# Shaping a minibinder for a ParE-like toxin domain

An arginine stands on a helix of our target, a ParE-like toxin domain-containing protein from Escherichia coli. Its charged tip can donate hydrogen bonds, while its long stem offers a surface for nonpolar contact. Around it lie small alanines, a tryptophan and a short strand. Facing this site is a helical minibinder of 94 residues.

Target sequence: MNLTPELILPRHIPPARICARAREYLTAWAWGELRASCIQPHRRLVIRITPRWRLLSRDSGQRWHLMTHETYNTARRKK

Starting binder: MNKRELLELIREARRLLEEPTEKNMKQVTKIFFRIEAEMIDMGFSKEALKRFASLIQSMVAIVFAAGKNFSKRDVRRLRKIVDKAEEIIRAYQQ

Here is the predicted structure of the unmutated complex.
């Protein structure tokens, strides 16, 4: 079990409250208190923080990229 | 937020470790999440932020493994983590 998944911040640093919320959500996910969405066919995990912010993992939850919704829509289509 | 206020959060975290209940332990992790977010906003270096994130990782691992029963070793390890976090904050120059 990955108790403290890696959080990778984007080039433009998000607001402090979003970064703190991302840490909180990833901790909850790692402890089994929050479920991530599984995106097919690429087998990726997604957590929605707010309408504008997403966490995306491409490696089953070991590393999570914090990004805007706009960036997420582009990133989700890549393999 | 400023350096003095970050050190106040460190002091609160240290105080909570004096009574290492599950509730207090969870609060210490939340304090660290808040400190990290403020460090990012204040423009701490990437090296400092990486080091602090590693401390959060260690802290969460200890908290999860201990559950409701904190050994003397667990508390000592958490105090060391708080000390290292303070060191990072005190080294900050604006």
């Amino acid at each position: 079990m990955n108790l403290t998944p890696e959080l990778i911040l984007p080039r433009h640093i998000p607001p402090a409250r979003i970064c703190a919320r991302a840490r909180e959500y990833l901790t909850a996910w790692a402890w089994g208190e929050l479920r991530a969405s599984c995106i097919q066919p690429h087998r990726r995990l997604v957590i929605r923080i707010t309408p504008r912010w997403r966490l995306l993992s491409r490696d089953s939850g070991q590393r999570w990229h914090l990004m805007t919704h706009e960036t997420y829509n582009t990133a989700r289509r890549k393999k | 937020m400023n350096k003095r206020e970050l050190l106040e959060l460190i002091r609160e975290a240290r105080r909570l470790l004096e009574e290492p209940t599950e509730k207090n332990m969870k609060q210490v992790t939340k304090i660290f999440f808040r400190i990290e977010a403020e460090m990012i906003d204040m423009g701490f270096s990437k090296e400092a932020l990486k080091r602090f994130a590693s401390l959060i990782q260690s802290m969460v691992a200890i908290v999860f493994a201990a559950g409701k029963n904190f050994s003397k070793r667990d508390v000592r390890r958490l105090r060391k983590i708080v000390d290292k976090a303070e060191e990072i904050i005190r080294a900050y120059q604006q």

Every structure and every change in binding here comes from computation, not measurement.

At the outset, the binder's second helix sets Phe33 against target Arg23, Glu24 and Thr27, and Glu36 forms a salt bridge with Arg23. Binder Ala37 meets target Ala16 and Ala20, and binder Ile40 meets Ile13. From the third helix, Gln57 touches target Thr4, while Val60, Val63 and Phe64 gather at target Trp31. Each round mutates the current lead, the best design so far, and is judged against it.

## Asparagine in place of Gln57

Could asparagine in place of the binder's Gln57 cost it some of its grip on the target? No, the predicted grip tightens greatly. Glutamine only rests against target Thr4. Asparagine, one carbon shorter, lies against target Glu6 and hydrogen bonds to the Leu7 backbone and to Arg23. An amide both donates and accepts hydrogen bonds, and the shorter one seems to fit between strand and helix.

The pose shifts too. Binder Glu36, Ile40 and Lys46 gain contact with target Cys19, Ala16 and Ile13 respectively, while Phe33 leaves Glu24 and Thr27, and Val60 leaves Trp31. This variant becomes the current lead.

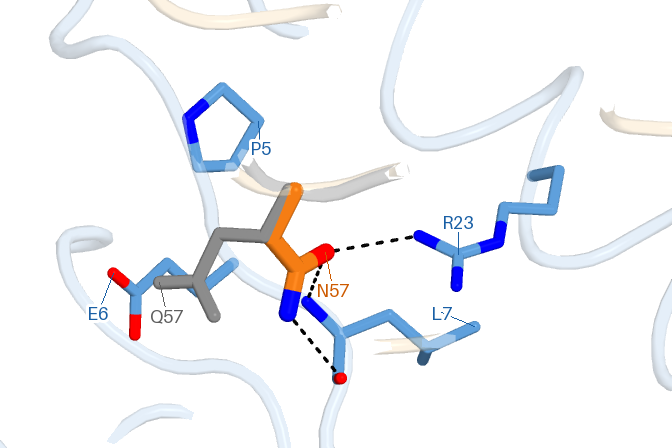
Asparagine in place of Gln57 near target Pro5, Glu6, Leu7 and Arg23, with the old binder laid onto the new pose, the old side chain gray, the new one orange and target residues blue. The close-ups each come from a single predicted structure, whose polar contacts are dashed; the description keeps to bonds found in a majority of the models.

## Glutamine in place of Ile40

Does glutamine in place of Ile40 bring about stronger binding than the current lead's? No, predicted binding weakens sharply. The binder's isoleucine covers target Ile13, Ala16 and Cys19, and with glutamine the complex cannot be placed reliably. That nonpolar patch probably offers an amide little to replace the water it must shed. We keep isoleucine.

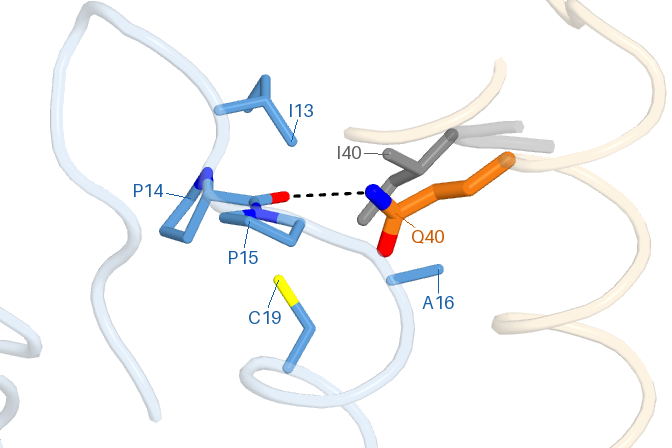
Glutamine in place of Ile40, with target Ile13, Pro14, Pro15, Ala16 and Cys19.

## Isoleucine in place of Thr29, glutamate in place of Asp41

Would you expect isoleucine in place of Thr29, together with glutamate in place of Asp41, to loosen the binder's hold? No, the modelled hold is about the same. Neither residue at binder position 29 makes lasting contact with the target. At 41, aspartate only grazes target Ala16, whereas the longer glutamate settles against it, and binder Ala61 also gains contact with target Thr4. Added contact does not guarantee a gain, and neither mutation is kept.

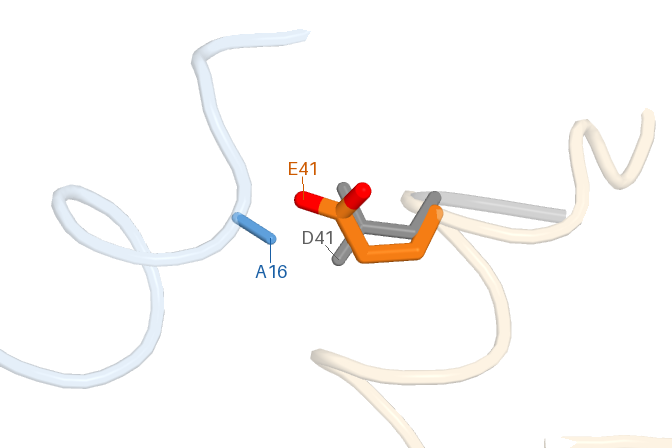
Glutamate in place of Asp41, with target Ala16.

## Phenylalanine in place of Glu22

Tell me, does the variant with phenylalanine in place of Glu22 gain or lose affinity? Neither; its computed affinity hardly moves. The binder's glutamate brushes target Trp31, and phenylalanine makes fuller contact. Aromatic rings often pair well, but perhaps this meeting is too exposed to add much. The current lead stands.

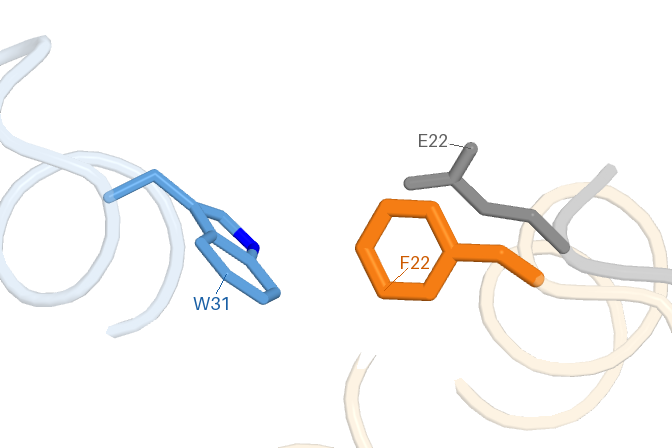
Phenylalanine in place of Glu22, with target Trp31.

## Tyrosine in place of Asp41

Could tyrosine in place of Asp41 cost the binder some of its grip? Yes, the predicted grip loosens a great deal. Like the aspartate, tyrosine only skims target Ala16, so the contacts do not explain the drop. Losing the negative charge or adding a bulky ring might be responsible. Aspartate stays.

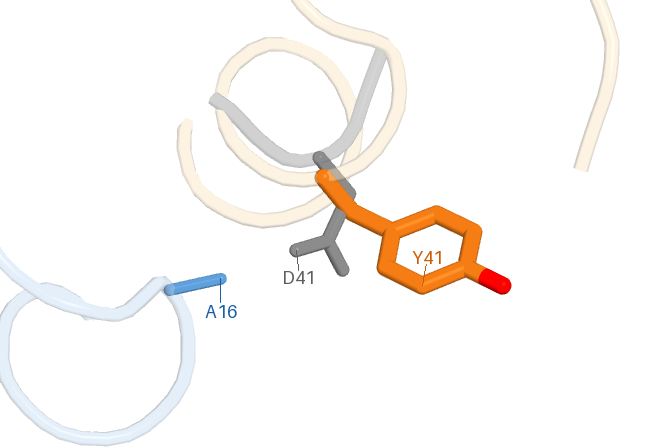
Tyrosine in place of Asp41, with target Ala16.

## Aspartate in place of Asn57

Does aspartate in place of Asn57 strengthen binding? No, modelled binding is far weaker. The hydrogen bonds to target Leu7 and Arg23 vanish, as does the contact with Glu6, leaving a faint touch on Thr4. The pose shifts: binder Lys26 finds a salt bridge with target Glu33, and Lys30 and Phe33 gain contacts, but Glu36 and Ile40 leave target Cys19, and Ile40 also leaves Ala16.

Aspartate has nearly asparagine's shape, yet it lacks the amide's hydrogen bond donor and brings a negative charge near target Glu6. Since glutamine also does worse, both length and chemistry appear to matter. Asparagine remains.

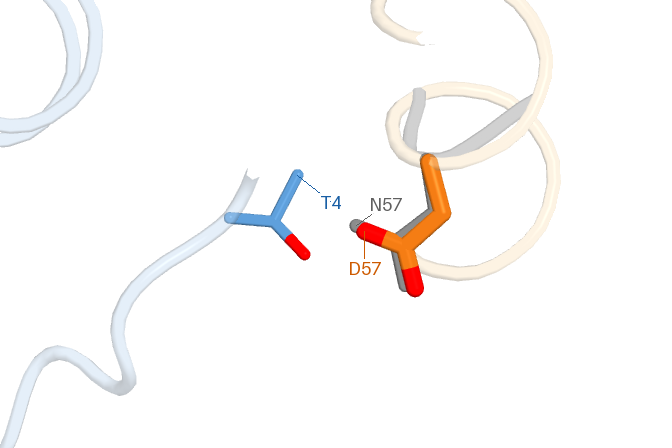
Aspartate in place of Asn57 near target Thr4, with the old binder laid onto the new pose.

## Threonine in place of Lys26, tyrosine in place of Ala53

Would you expect threonine in place of Lys26, with tyrosine in place of Ala53, to loosen the hold? Yes, the predicted hold loosens severely. In the current lead, Lys26 lies against target Trp31, while Ala53 touches target Leu9 and hydrogen bonds through its backbone to Arg23. The variant has no dependable pose. A large ring may not fit where alanine sits so close, but the pairing prevents us from assigning blame. Both mutations are dropped.

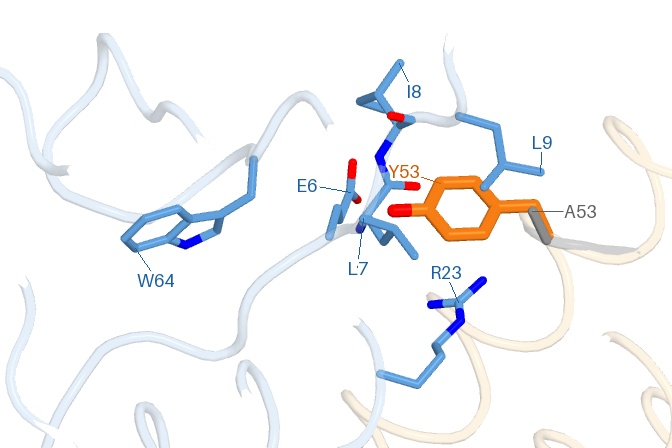
Tyrosine in place of Ala53, with the variant laid onto the earlier pose beside target Glu6, Leu7, Ile8, Leu9, Arg23 and Trp64.

## Tyrosine in place of Val60, serine in place of Ala61

Tell me whether the binder gains or loses affinity with tyrosine in place of Val60 and serine in place of Ala61. It loses a great deal of predicted affinity. Both original residues just graze target Thr4. Tyrosine now reaches target Pro5 and Thr27, and serine rests on Thr4, but binder Ala53 loses its Leu9 contact and its backbone bond to Arg23. The added bulk may lever the third helix out of place. Neither is adopted.

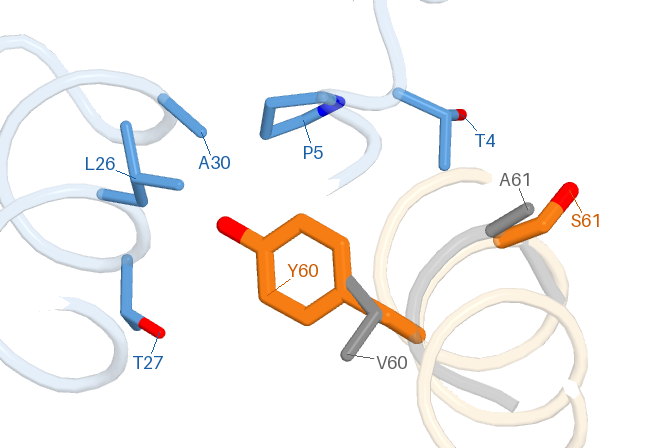
Tyrosine in place of Val60 and serine in place of Ala61, with target Thr4, Pro5, Leu26, Thr27 and Ala30.

## Asparagine in place of Phe64

Could asparagine in place of Phe64 cost the binder some grip? Yes, the computed grip plainly loosens. The binder's ring lies against target Thr4, Ala30 and Trp31. Asparagine instead meets target Asn2 and Leu3, hydrogen bonding to the Leu3 backbone, and binder Ala53 loses its bond to Arg23. The new polar link apparently cannot make up for the ring's broad nonpolar contact, so phenylalanine stays.

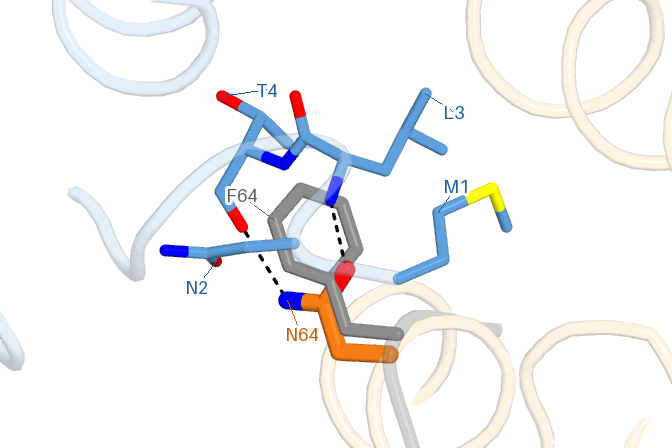
Asparagine in place of Phe64 near target Met1, Asn2, Leu3 and Thr4, with the old binder laid onto the new pose.

## Arginine in place of Val60

Does arginine in place of Val60 bring about stronger binding? No, binding is predicted to weaken greatly. Where valine brushes target Thr4, arginine hydrogen bonds to target Thr27. Meanwhile binder Phe64 leaves Ala30 and Trp31, and Ala53 again loses its bond to Arg23. Like the tyrosine variant, this one suggests that a big side chain at 60 disturbs its neighbors. We keep valine.

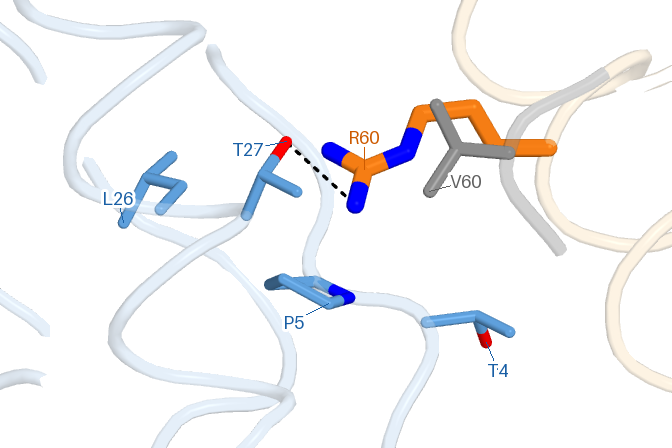
Arginine in place of Val60, with target Thr4, Pro5, Leu26 and Thr27.

## Phenylalanine in place of Ala37

Would you expect phenylalanine in place of Ala37 to loosen the hold? Yes, the modelled hold is much looser. The binder's alanine lightly touches target Ala16 and Ala20. Phenylalanine presses on Ala16 and Arg17, while binder Glu36 loses contact with target Cys19. Facing alanines let helices approach closely, and the ring probably props them apart. Alanine remains.

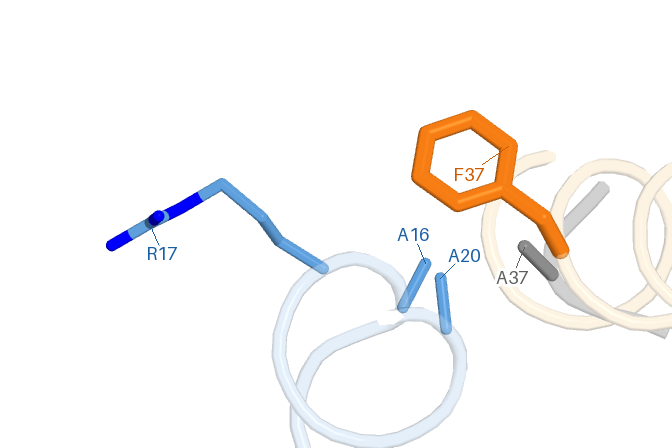
Phenylalanine in place of Ala37, with target Ala16, Arg17 and Ala20.

## Aspartate in place of Leu49, valine in place of Ala53

Does the binder gain or lose affinity with aspartate in place of Leu49 and valine in place of Ala53? It clearly loses predicted affinity. Leucine covers target Ile13, whereas aspartate finds no stable partner. Valine only grazes target Arg23, without alanine's backbone bond or Leu9 contact. The pose shifts much as it does with aspartate at 57, drawing binder Glu36 and Ile40 off target Cys19. Lost nonpolar cover, crowding at 53, or both could be the cause. The current lead is unchanged.

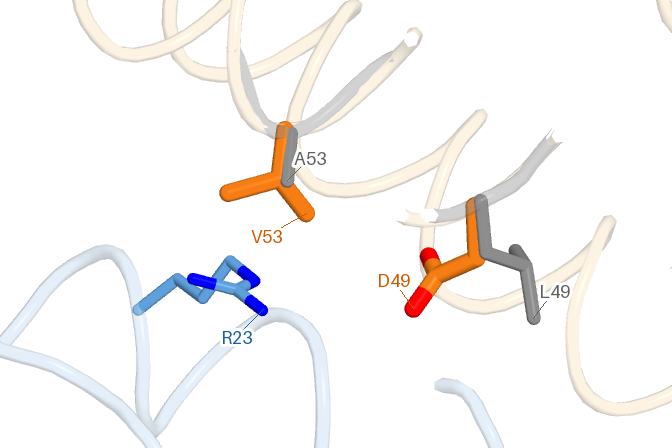
Valine in place of Ala53 and aspartate in place of Leu49 near target Arg23, with the old binder laid onto the new pose.

## Histidine in place of Phe33, proline in place of Ala61

Could histidine in place of Phe33, with proline in place of Ala61, cost the binder some grip? Yes, the predicted grip slackens badly. Histidine lies against target Arg23 as phenylalanine does, and proline meets target Thr4 more fully than alanine, but binder Ala53 loses its bond to Arg23. Proline may distort the third helix, and the more polar histidine may cover the arginine less well. We cannot separate these effects, and keep neither mutation.

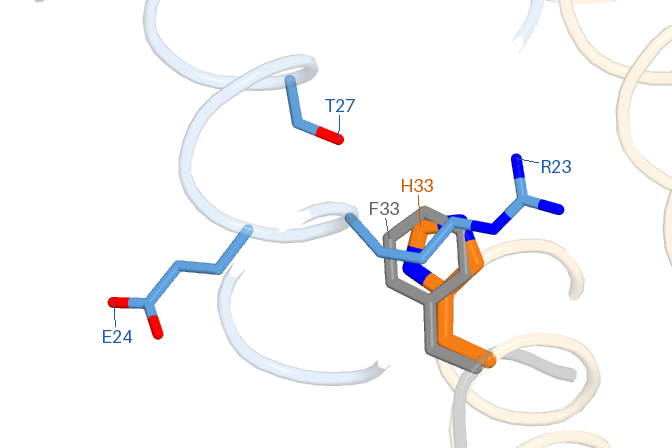
Histidine in place of Phe33, with target Arg23, Glu24 and Thr27.

## Glutamate in place of Phe64

Does glutamate in place of Phe64 bring about stronger binding? No, computed binding falls steeply. The ring's firm contact with target Thr4, Ala30 and Trp31 gives way to glancing touches on these and Leu3. Binder Ala61 gains contact with Thr4, but Lys46 leaves target Ile13. Both polar replacements at 64 fare poorly, which suggests a need for a nonpolar group. Phenylalanine stays.

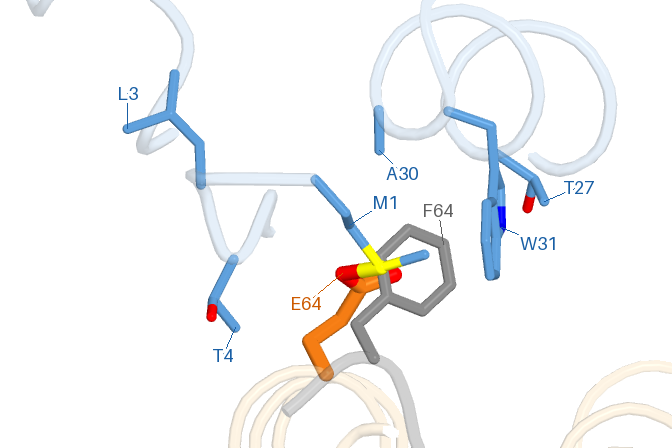
Glutamate in place of Phe64, with target Met1, Leu3, Thr4, Thr27, Ala30 and Trp31.

## Tryptophan in place of Glu36

Would you expect tryptophan in place of Glu36 to loosen the hold? Yes, it loosens drastically in the prediction. The binder's glutamate touches target Cys19 and forms the salt bridge with Arg23, and with tryptophan no trustworthy pose emerges. The mutation removes the arginine's charge partner and adds bulk, and either could matter. We keep glutamate.

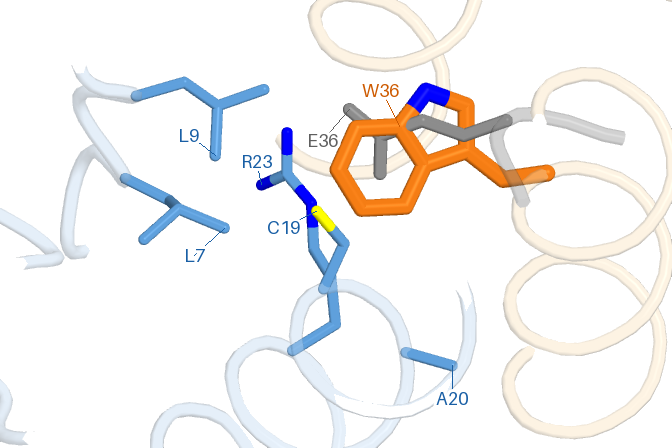
Tryptophan in place of Glu36, with target Leu7, Leu9, Cys19, Ala20 and Arg23.

## Leucine in place of Lys26, glutamate in place of Asp41

Tell me whether affinity rises or falls with leucine in place of Lys26 and glutamate in place of Asp41. Predicted affinity plainly rises. Leucine gives up the lysine's contact with target Trp31 and makes no lasting one of its own, while glutamate again settles against target Ala16.

Glutamate at 41 brings no net gain when paired with isoleucine at 29, so leucine may contribute, but neither mutation is tried alone. Perhaps the pair steadies the second helix, since both residues favor helices; the contacts do not settle it. Both are carried forward.

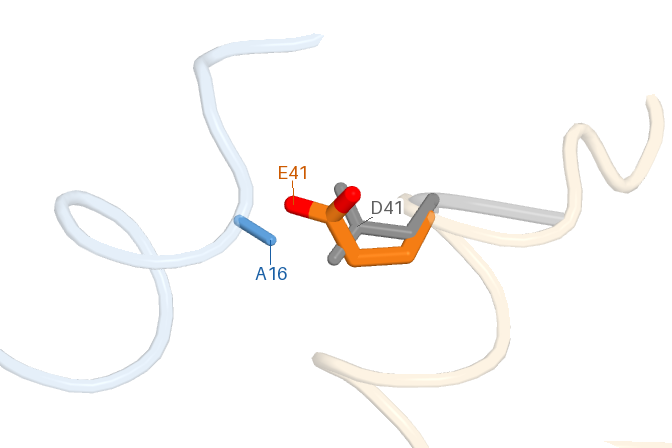
Glutamate in place of Asp41, with target Ala16.

## What the target wants from a binder

The best design overall carries Leu26, Glu41 and Asn57. It has a confidently modelled interface and is predicted to bind far better than the starting binder.

Final binder: MNKRELLELIREARRLLEEPTEKNMLQVTKIFFRIEAEMIEMGFSKEALKRFASLINSMVAIVFAAGKNFSKRDVRRLRKIVDKAEEIIRAYQQ

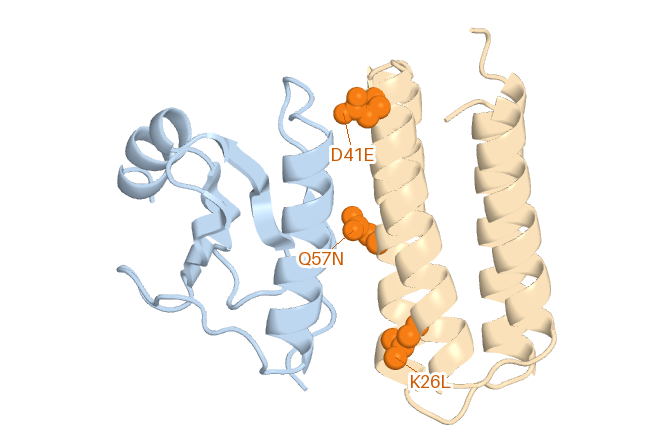
The whole final complex, with the target pale blue, the binder pale orange and the side chains that differ from the start as orange spheres.

The predictions favor a binder that surrounds target Arg23. Binder Glu36 supplies the opposite charge, Phe33 and Ile56 lie against the arginine, and the Ala53 backbone hydrogen bonds to it. Position 57 is best served by asparagine, whose short, neutral amide links Arg23 to the target's Leu7 backbone.

On either side they favor nonpolar cover. Binder Ile40 sits on target Ile13, Ala16 and Cys19, with Leu49 also on Ile13 and Lys46 reaching the Arg11 backbone nearby. At the other end, binder Phe64 rests on target Thr4, Thr27 and Ala30. Glutamate at 41 and leucine at 26 are favored as a pair.

The predictions also favor small side chains at binder positions 37 and 60, and probably at 53. They argue against polar residues at 40 and 64, aspartate at 57, and large rings at 36, 37 and 41. Above all, they discourage buying a new contact at the expense of the hydrogen bonds around target Arg23.